Side-chain changes in a nanobody modelled against a Pseudomonas chemotaxis protein

The starting design was a 124-residue nanobody set against a helical surface of a methyl-accepting chemotaxis protein from the Pseudomonas syringae group, possibly a single domain of that protein. All structures and outcomes described here were predicted by a model, and none was measured in an experiment.

Target sequence: MQKILKAIRELQRRIAETMEQIQKALKDPSLSPEERRTKAAALQTVLTTLQAQVSNSTADLSSLMNSLNSSDADKTKAGMLVLAKM

Starting nanobody sequence: QVQLVESGGGLVQAGDSLRLACAASGIIFFINKMGWFRQAPGKEREYIARINVNIGITYYADSVKGRYTISRDNAKNTAYLQMNSLKPEDTANYYCAAGVNPSRGFSVENYNYWGQGTQVTVSS

Here is the predicted structure of the unmutated complex.
Amino acid sequence: MQKILKAIRELQRRIAETMEQIQKALKDPSLSPEERRTKAAALQTVLTTLQAQVSNSTADLSSLMNSLNSSDADKTKAGMLVLAKM
Amino acid sequence: QVQLVESGGGLVQAGDSLRLACAASGIIFFINKMGWFRQAPGKEREYIARINVNIGITYYADSVKGRYTISRDNAKNTAYLQMNSLKPEDTANYYCAAGVNPSRGFSVENYNYWGQGTQVTVSS
Repeated sequence: MQKILKAIRELQRRIAETMEQIQKALKDPSLSPEERRTKAAALQTVLTTLQAQVSNSTADLSSLMNSLNSSDADKTKAGMLVLAKM
Repeated sequence: QVQLVESGGGLVQAGDSLRLACAASGIIFFINKMGWFRQAPGKEREYIARINVNIGITYYADSVKGRYTISRDNAKNTAYLQMNSLKPEDTANYYCAAGVNPSRGFSVENYNYWGQGTQVTVSS
């Protein structure tokens, strides 16, 4: 469980880093306006991919919680605790 | 473009173990899951196992649960299938697959890239 949470937090950290890189690329004085747009677009693709990976990993975590718990109450409580710590 | 290369197939005796490997190369950043399927002659391709490459959560078909283990070495971009207590009915061509979509991965249509297959033959 802790290893899975760390992996999701790392994906979220990479999202924040990629957002910062997009802003830096859009303001990079060593690049032309066209180069700034091209670099930002490539980073946006990376950002979209990372967001999908978080979504997919959250769904996989929910499925794991379902398979481990036979009670809906236990599943809901465990799922809420994981999300709250994130 | 992603390329998948399976290895480790062969001829073994019932009760033996075998480990398959699937090395992924190319533009692999977009891959979010890897899986194993098998196909015996005259049968449809059967889902066996999958792994979320980002967080390592695994799933198994009931037919192999407890006998097979999927794992991944993220540094080598390689997925493994450890097959224990092999039976003659496990004889098949084993395929590695990789998917980019955040969807359930027990069907062939959930995977975008496929390896060439590696034959596993289990004699009685």

Residues were numbered sequentially along each chain, without an antibody numbering scheme. In the nanobody's first binding loop, CDR1, Phe29 lay against target Val46, Thr49 and Leu50 and made a backbone hydrogen bond to target Gln53, while Phe30 rested on target Thr45 and Thr49.

In CDR2, Asn52 hydrogen-bonded to target Ser57 and Asp60, and Asn54 met target Leu11 and Gln53. The nanobody's Ile55 covered target Ile4, Ala7 and Ser57, and its Ile57 reached target Ile4, Asp60, Leu61 and Leu64. Its Tyr59 hydrogen-bonded to target Asp60 and leaned on target Ser63. From CDR3, Pro102 contacted target Asn56. Each step applied swaps to the working design, the best nanobody up to that point, and was judged against it.

1. With I55V + P102G, predicted affinity increased, and both swaps entered the working design. The shorter Val55 retained the isoleucine's contacts with target Ile4, Ala7 and Ser57, whereas Gly102 only grazed target Asn56, where the proline had rested. Nanobody Tyr59 gained a hydrogen bond to target Ser63. A smaller side chain and a more flexible CDR3 may have eased the fit, but their contributions could not be separated.

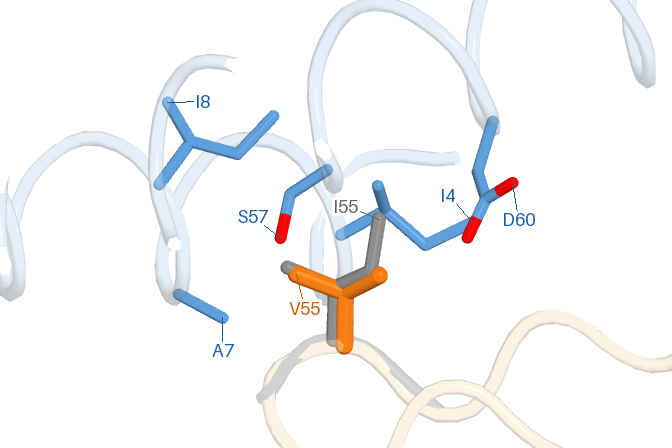
The I55V swap near target Ile4, Ala7 and Ser57, with the old side chain gray, the new one orange and target residues blue. Dashes in these pictures mark polar contacts in a single prediction; the text counts only contacts that most of the models share.

2. F30I + K33Y was superior by the score and was carried forward. Ile30 gave up most of the phenylalanine's contact with target Thr45 and Thr49. Lys33 had lacked a stable partner, but Tyr33 laid its ring against target Asn56 and Asp60 and hydrogen-bonded to the latter, a plausible source of the gain. In CDR3, Asn101 reached target Ala52 and Arg104 reached target Asn56 and Ala59, although the bond from Tyr59 to target Ser63 disappeared.

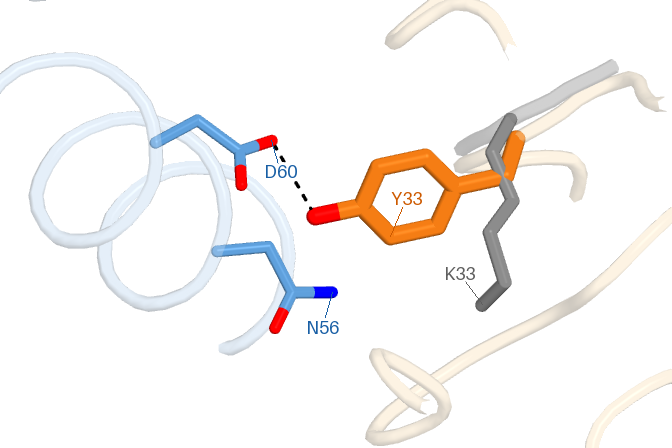
K33Y beside target Asn56 and Asp60.

3. For N32H + N52G + G102L, predicted affinity was far lower, and the working design stood. Glycine has no side chain to replace the hydrogen bonds from Asn52 to target Ser57 and Asp60. The nanobody adopted another pose, in which His32 and Leu102, both formerly at positions near target Asn56, merely brushed target Thr58 and Gln12, respectively. Losing a polar anchor may have allowed the shift.

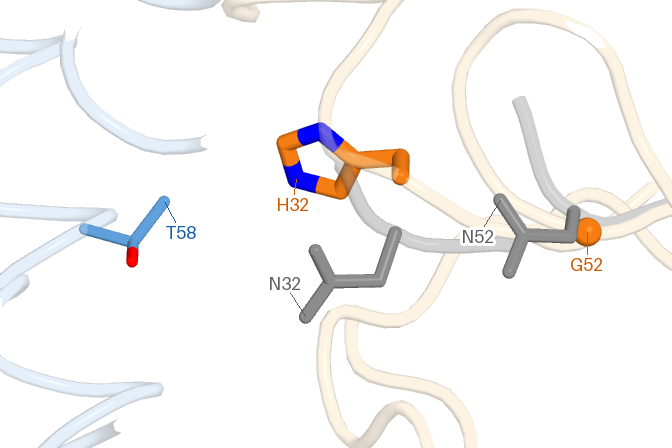
N52G and N32H with target Thr58, the old binder laid onto the new pose.

4. The calculation strongly disfavored F29T + N52Q, which was discarded. Threonine removed the aromatic ring beside target Thr49, and glutamine lengthened the side chain that had bonded to target Ser57 and Asp60. No reliable placement emerged, so the new contacts were unknown. An amide moved outward by one carbon could have missed its partners despite its similar chemistry.

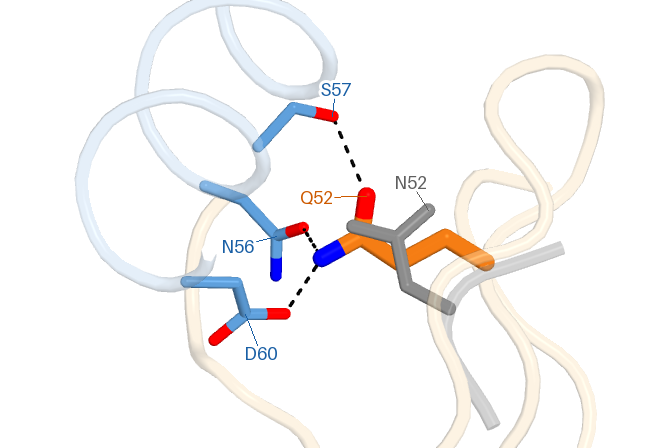
N52Q with target Asn56, Ser57 and Asp60.

5. N52W + N54A + R104E had a large negative predicted effect and was not kept. Tryptophan put a bulky ring at the polar site of Asn52, and alanine trimmed the side chain that had met target Leu11 and Gln53. Glutamate reversed the charge of Arg104, which had formed a salt bridge with target Asp60. Crowding and repulsion were both possible, but the model could not place the variant with confidence.

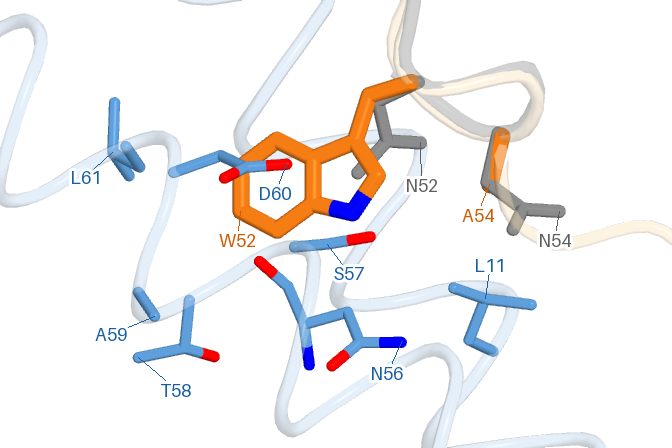
N52W and N54A near target Leu11, Ser57 and Asp60, the variant laid onto the earlier design's pose.

6. Predicted affinity decreased sharply with V55L + G102N, so neither swap was retained. Leu55 kept the valine's contacts with target Ile4 and Ser57 and extended to target Ile8, while Asn102, like the glycine, scarcely met target Asn56. Nanobody Asn32 settled against target Gln53, but nanobody Ile57 lost target Leu61. The longer leucine may have displaced its neighbor from the hydrophobic patch.

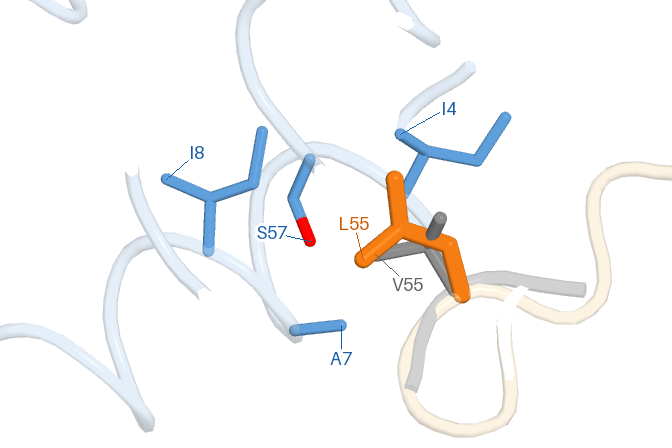
V55L among target Ile4, Ala7, Ile8 and Ser57.

7. R104P + F106P + S107V was favored by the calculation and became the working design. None of these CDR3 positions held a lasting target contact afterward, and replacing Arg104 sacrificed its salt bridge with target Asp60. Nanobody Arg50 also lost its bridge to that aspartate, Asn54 left target Leu11, and Asn101 left target Ala52. In exchange, Asn32 hydrogen-bonded to target Gln53, Asn101 made a backbone hydrogen bond to target Asn56, and Tyr59 rested on target Ser63. Because proline restricts the backbone, the benefit may have come indirectly through loop shape.

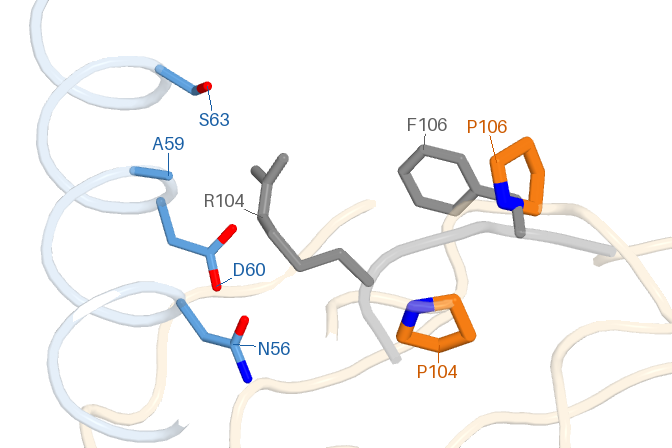
R104P and F106P with target Asn56, Ala59, Asp60 and Ser63.

8. V55L + N101Y was far inferior by the score and was set aside. Leucine again replaced the valine beside target Ile4 and Ser57, and a large ring replaced the asparagine involved in a backbone bond with target Asn56. The predicted arrangement was too uncertain to interpret. Leu55 had also appeared in step 6, which cast suspicion on it without isolating its effect.

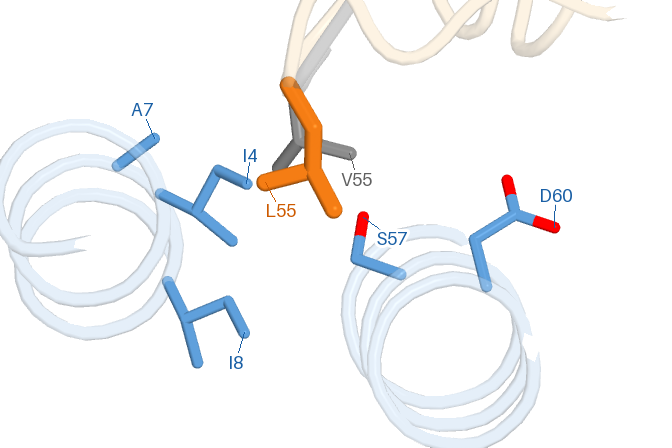
V55L near target Ile4, Ile8 and Ser57.

9. Predicted affinity was lower for N101A + S103R, and the working design was unchanged. Arg103 lay against target Ala59, formed a salt bridge with target Asp60 and hydrogen-bonded to target Ser63. However, the backbone bonds linking Asn101 and Ser103 to target Asn56 both vanished, and Ala101 found no partner. An exposed charge pair apparently could not compensate for a closely seated loop.

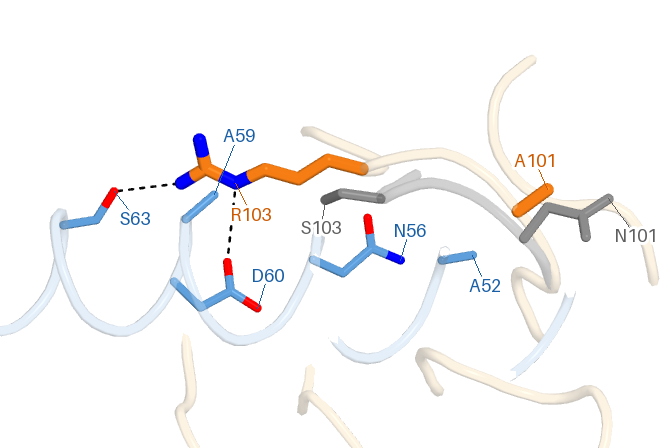
S103R and N101A with target Asn56, Ala59, Asp60 and Ser63.

10. The predicted effect of Y33S + V55R was strongly negative, and the pair was dropped. Serine removed the ring that had covered target Asn56 and Asp60, while arginine brought a long, charged side chain to the largely nonpolar site at target Ile4. Either could have disrupted the interface, although no dependable pose was obtained to show how.

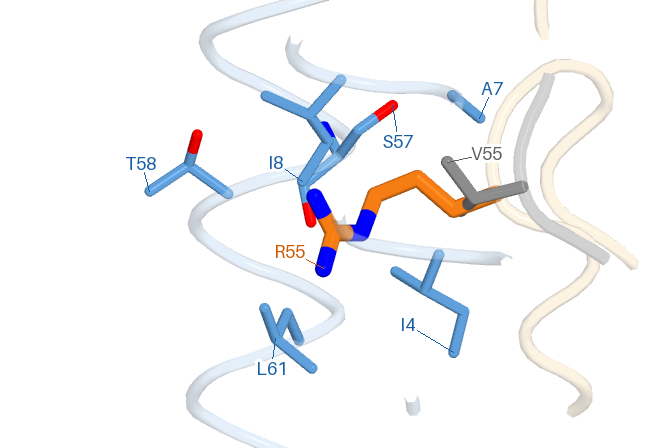
V55R near target Ile4, Ala7, Ile8 and Ser57, the variant laid onto the earlier design's pose.

11. Y33K + G102P, which restored two starting residues, greatly decreased predicted affinity and was rejected. Pro102 made fuller contact than glycine, resting on target Ala52 and Asn56. Lys33, however, replaced none of the tyrosine's contacts with target Asn56 and Asp60, and nanobody Asn32 lost its bond to target Gln53. A positive charge thus seemed a poor substitute for a ring and hydroxyl, even near an aspartate.

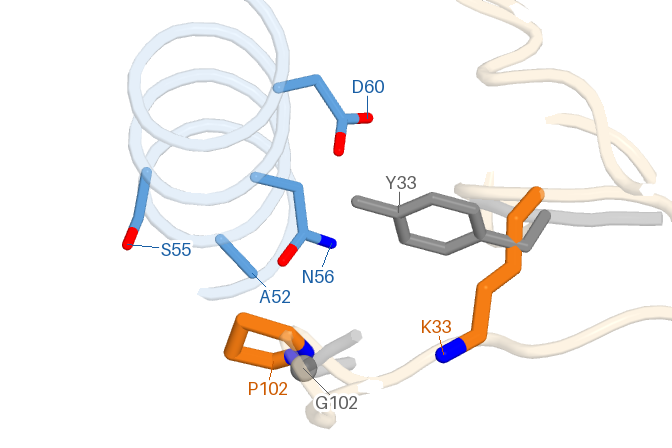
Y33K and G102P with target Ala52, Asn56 and Asp60.

12. Y59D + S103G was inferior by the score and was not adopted. Asp59 lost the tyrosine's hold on target Asp60 and Ser63, perhaps because it was short and shared the aspartate's charge. Gly103 only skimmed target Asn56, and the backbone bonds to that residue from positions 101 and 103 were lost. Nanobody Asn32 traded its hydrogen bond to target Gln53 for simple contact. A restored salt bridge from Arg50 to target Asp60 and contact between Ile30 and target Thr49 did not offset these changes.

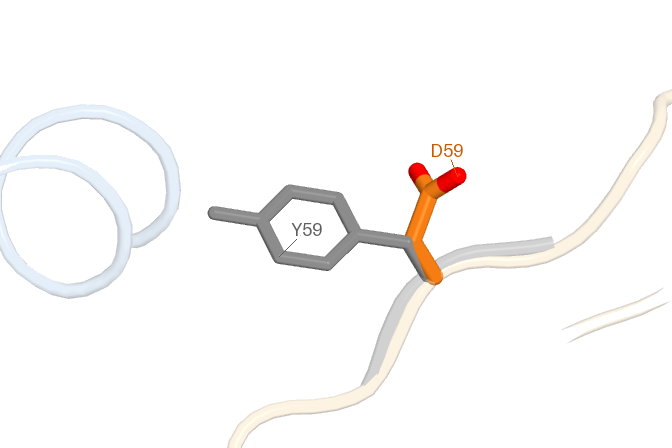
Y59D with the old binder laid onto the new pose and no target residue close enough to be drawn.

13. With F29D + G102N, predicted affinity was much lower, and both swaps were abandoned. Asp29 preserved the backbone bond to target Gln53 but lost the phenylalanine's contacts with target Val46, Thr49 and Leu50. Asn102 gained a hydrogen bond to target Asn56, which glycine had hardly reached. The likelier cost was exchanging an aromatic ring for a charge at a hydrophobic patch.

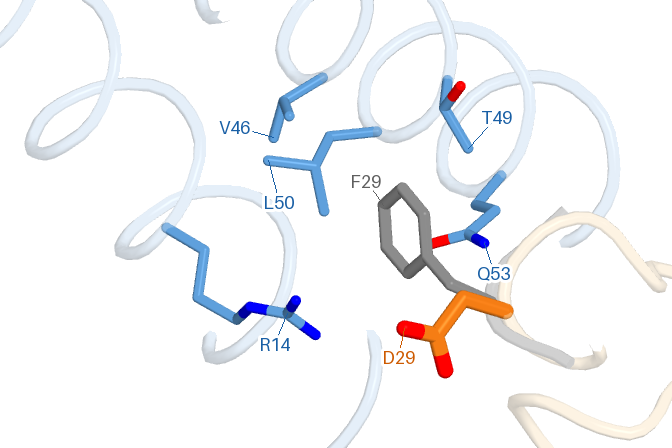
F29D near target Val46, Thr49, Leu50 and Gln53.

14. F29L + N52D + Y59E was heavily disfavored by the calculation and went no further. The nanobody changed pose, carrying Leu29 away from the phenylalanine's site to target Glu35 and Lys39. Neither Asp52 nor Glu59 engaged the target. Both replaced hydrogen-bond partners of target Asp60 with negative charges, so repulsion could have driven the move.

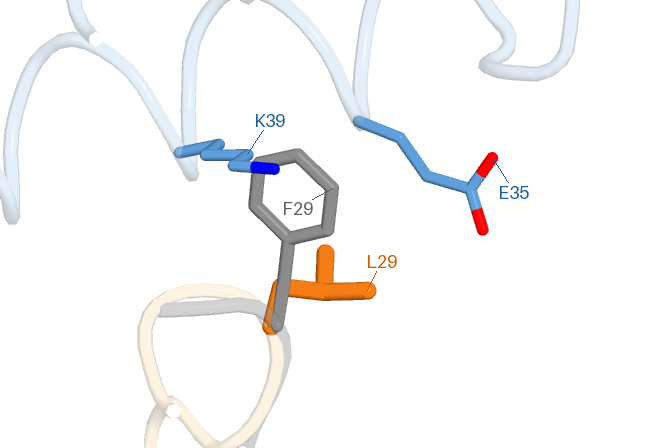
F29L with target Glu35 and Lys39, the old binder laid onto the new pose.

15. For Y33K + V55I + P104R, the predicted effect was large and negative, leaving the working design in place. Unlike the proline, Arg104 engaged target Asn56, Ala59 and Ser63 and formed a salt bridge with target Asp60. Ile55 matched the valine's contacts, while Ile30 reached target Thr49 and Asn54 reached target Leu11. Yet Lys33 again lacked a partner, and Asn32 lost its bond to target Gln53, suggesting that the added contacts could not replace the tyrosine.

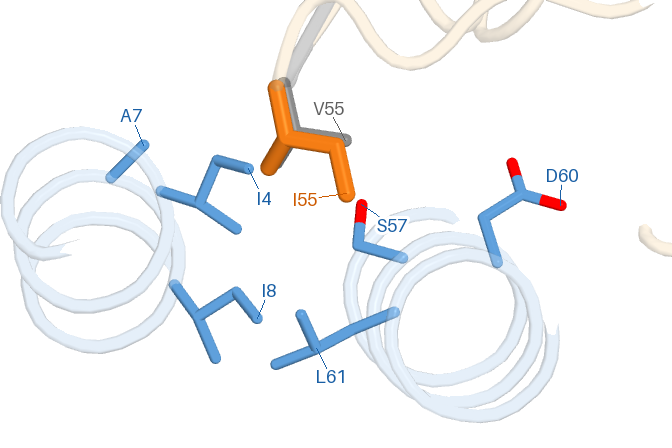
V55I near target Ile4, Ala7 and Ser57.

16. Predicted affinity decreased steeply with F29H + I57F + Y59F, and the variant was discarded. Histidine made the ring beside target Val46 and Leu50 more polar, Phe57 added bulk where isoleucine had fitted against target Ile4, Leu61 and Leu64, and Phe59 lacked the hydroxyl for bonding to target Asp60. With no trustworthy model of the complex, the loss could not be assigned among them.

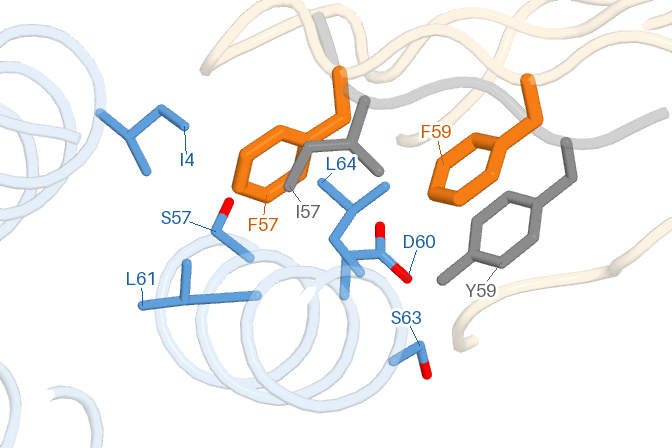
I57F and Y59F with target Ile4, Asp60, Leu61, Ser63 and Leu64.

17. N32Q + Y33K + V55I proved far inferior by the score and was not retained. Gln32 lay against target Ala52 and Gln53 without the asparagine's hydrogen bond, and Ile55 added target Ala7 to the valine's contacts. Nanobody Arg50 regained its salt bridge with target Asp60, but Asn101 lost its backbone bond to target Asn56. Lys33 was idle, as in steps 11 and 15, making loss of the tyrosine the common suspect.

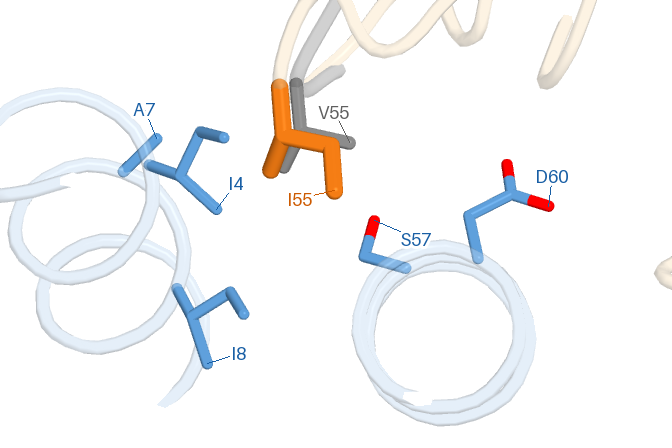
V55I with target Ile4, Ala7, Ile8 and Ser57.

18. Y59G + S103F gave a much lower predicted affinity and was rejected. Gly59 surrendered the tyrosine's contacts with target Asp60 and Ser63, while Phe103 rested on that aspartate, which its ring could not hydrogen-bond. Backbone bonding to target Asn56 passed from positions 101 and 103 to Gly102, and Asn32 lay against target Gln53. The new nonpolar contact probably served the charged site less well than the tyrosine had.

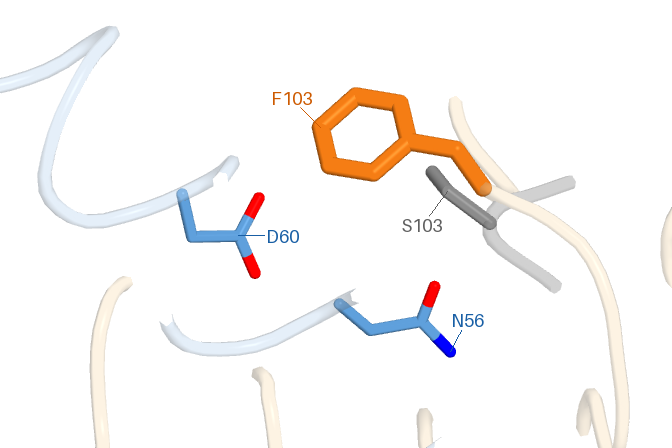
S103F beside target Asn56 and Asp60.

19. The calculation strongly disfavored I57A + Y59T, and the working design was kept. Ala57 still met target Asp60 but no longer reached target Ile4, Leu61 or Leu64, and Thr59 made no lasting contact despite its hydroxyl. Nanobody Phe29 lost target Val46, and Asn101 lost its bond to target Asn56. Although Arg50 bridged to target Asp60 and Val55 reached target Ala7, both shortened side chains appeared too small for their sites.

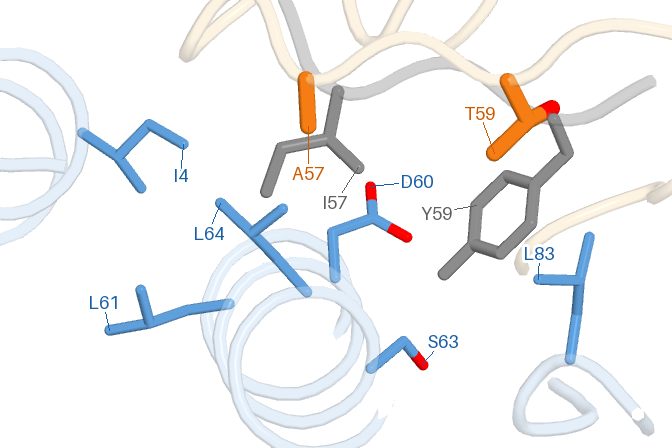
I57A and Y59T with target Ile4, Asp60, Leu61, Ser63 and Leu64.

The best design overall was that of step 7, carrying F30I + K33Y + I55V + P102G + R104P + F106P + S107V. Its predicted affinity was far higher than that of the start, and its interface was modelled with confidence.

Final nanobody sequence: QVQLVESGGGLVQAGDSLRLACAASGIIFIINYMGWFRQAPGKEREYIARINVNVGITYYADSVKGRYTISRDNAKNTAYLQMNSLKPEDTANYYCAAGVNGSPGPVVENYNYWGQGTQVTVSS

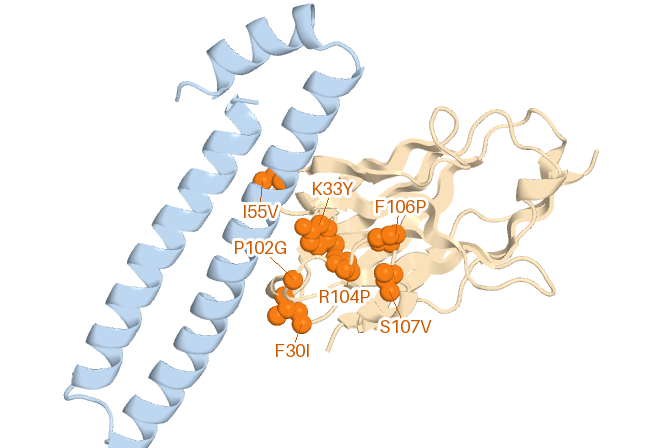
The whole final complex, with the target pale blue, the binder pale orange and side chains that differ from the start shown as orange spheres.

Because swaps were always combined, the requirements of single positions remained inferences. The predictions favored a binder that covered two hydrophobic patches and satisfied the polar residues between them. One patch, target Val46, Thr49 and Leu50, suited the aromatic Phe29. The other, target Ile4, Leu61 and Leu64, suited the branched Ile57, with the compact Val55 alongside. At the polar center, the calculation favored neutral hydrogen-bonding side chains: Tyr33, Asn52 and Tyr59 around target Asp60, and Asn32 at target Gln53, where Asn54 also rested. It also favored a CDR3 with small residues at 101 to 103, making backbone bonds to target Asn56, followed by prolines that may have set its shape.

Disfavored designs had put charges on the hydrophobic patches, placed acids near target Asp60, introduced leucine or arginine at nanobody position 55, or replaced Phe29, Asn52, Ile57 or either interface tyrosine. An added salt bridge to target Asp60 did not make up for losing these contacts or the backbone bonds of CDR3.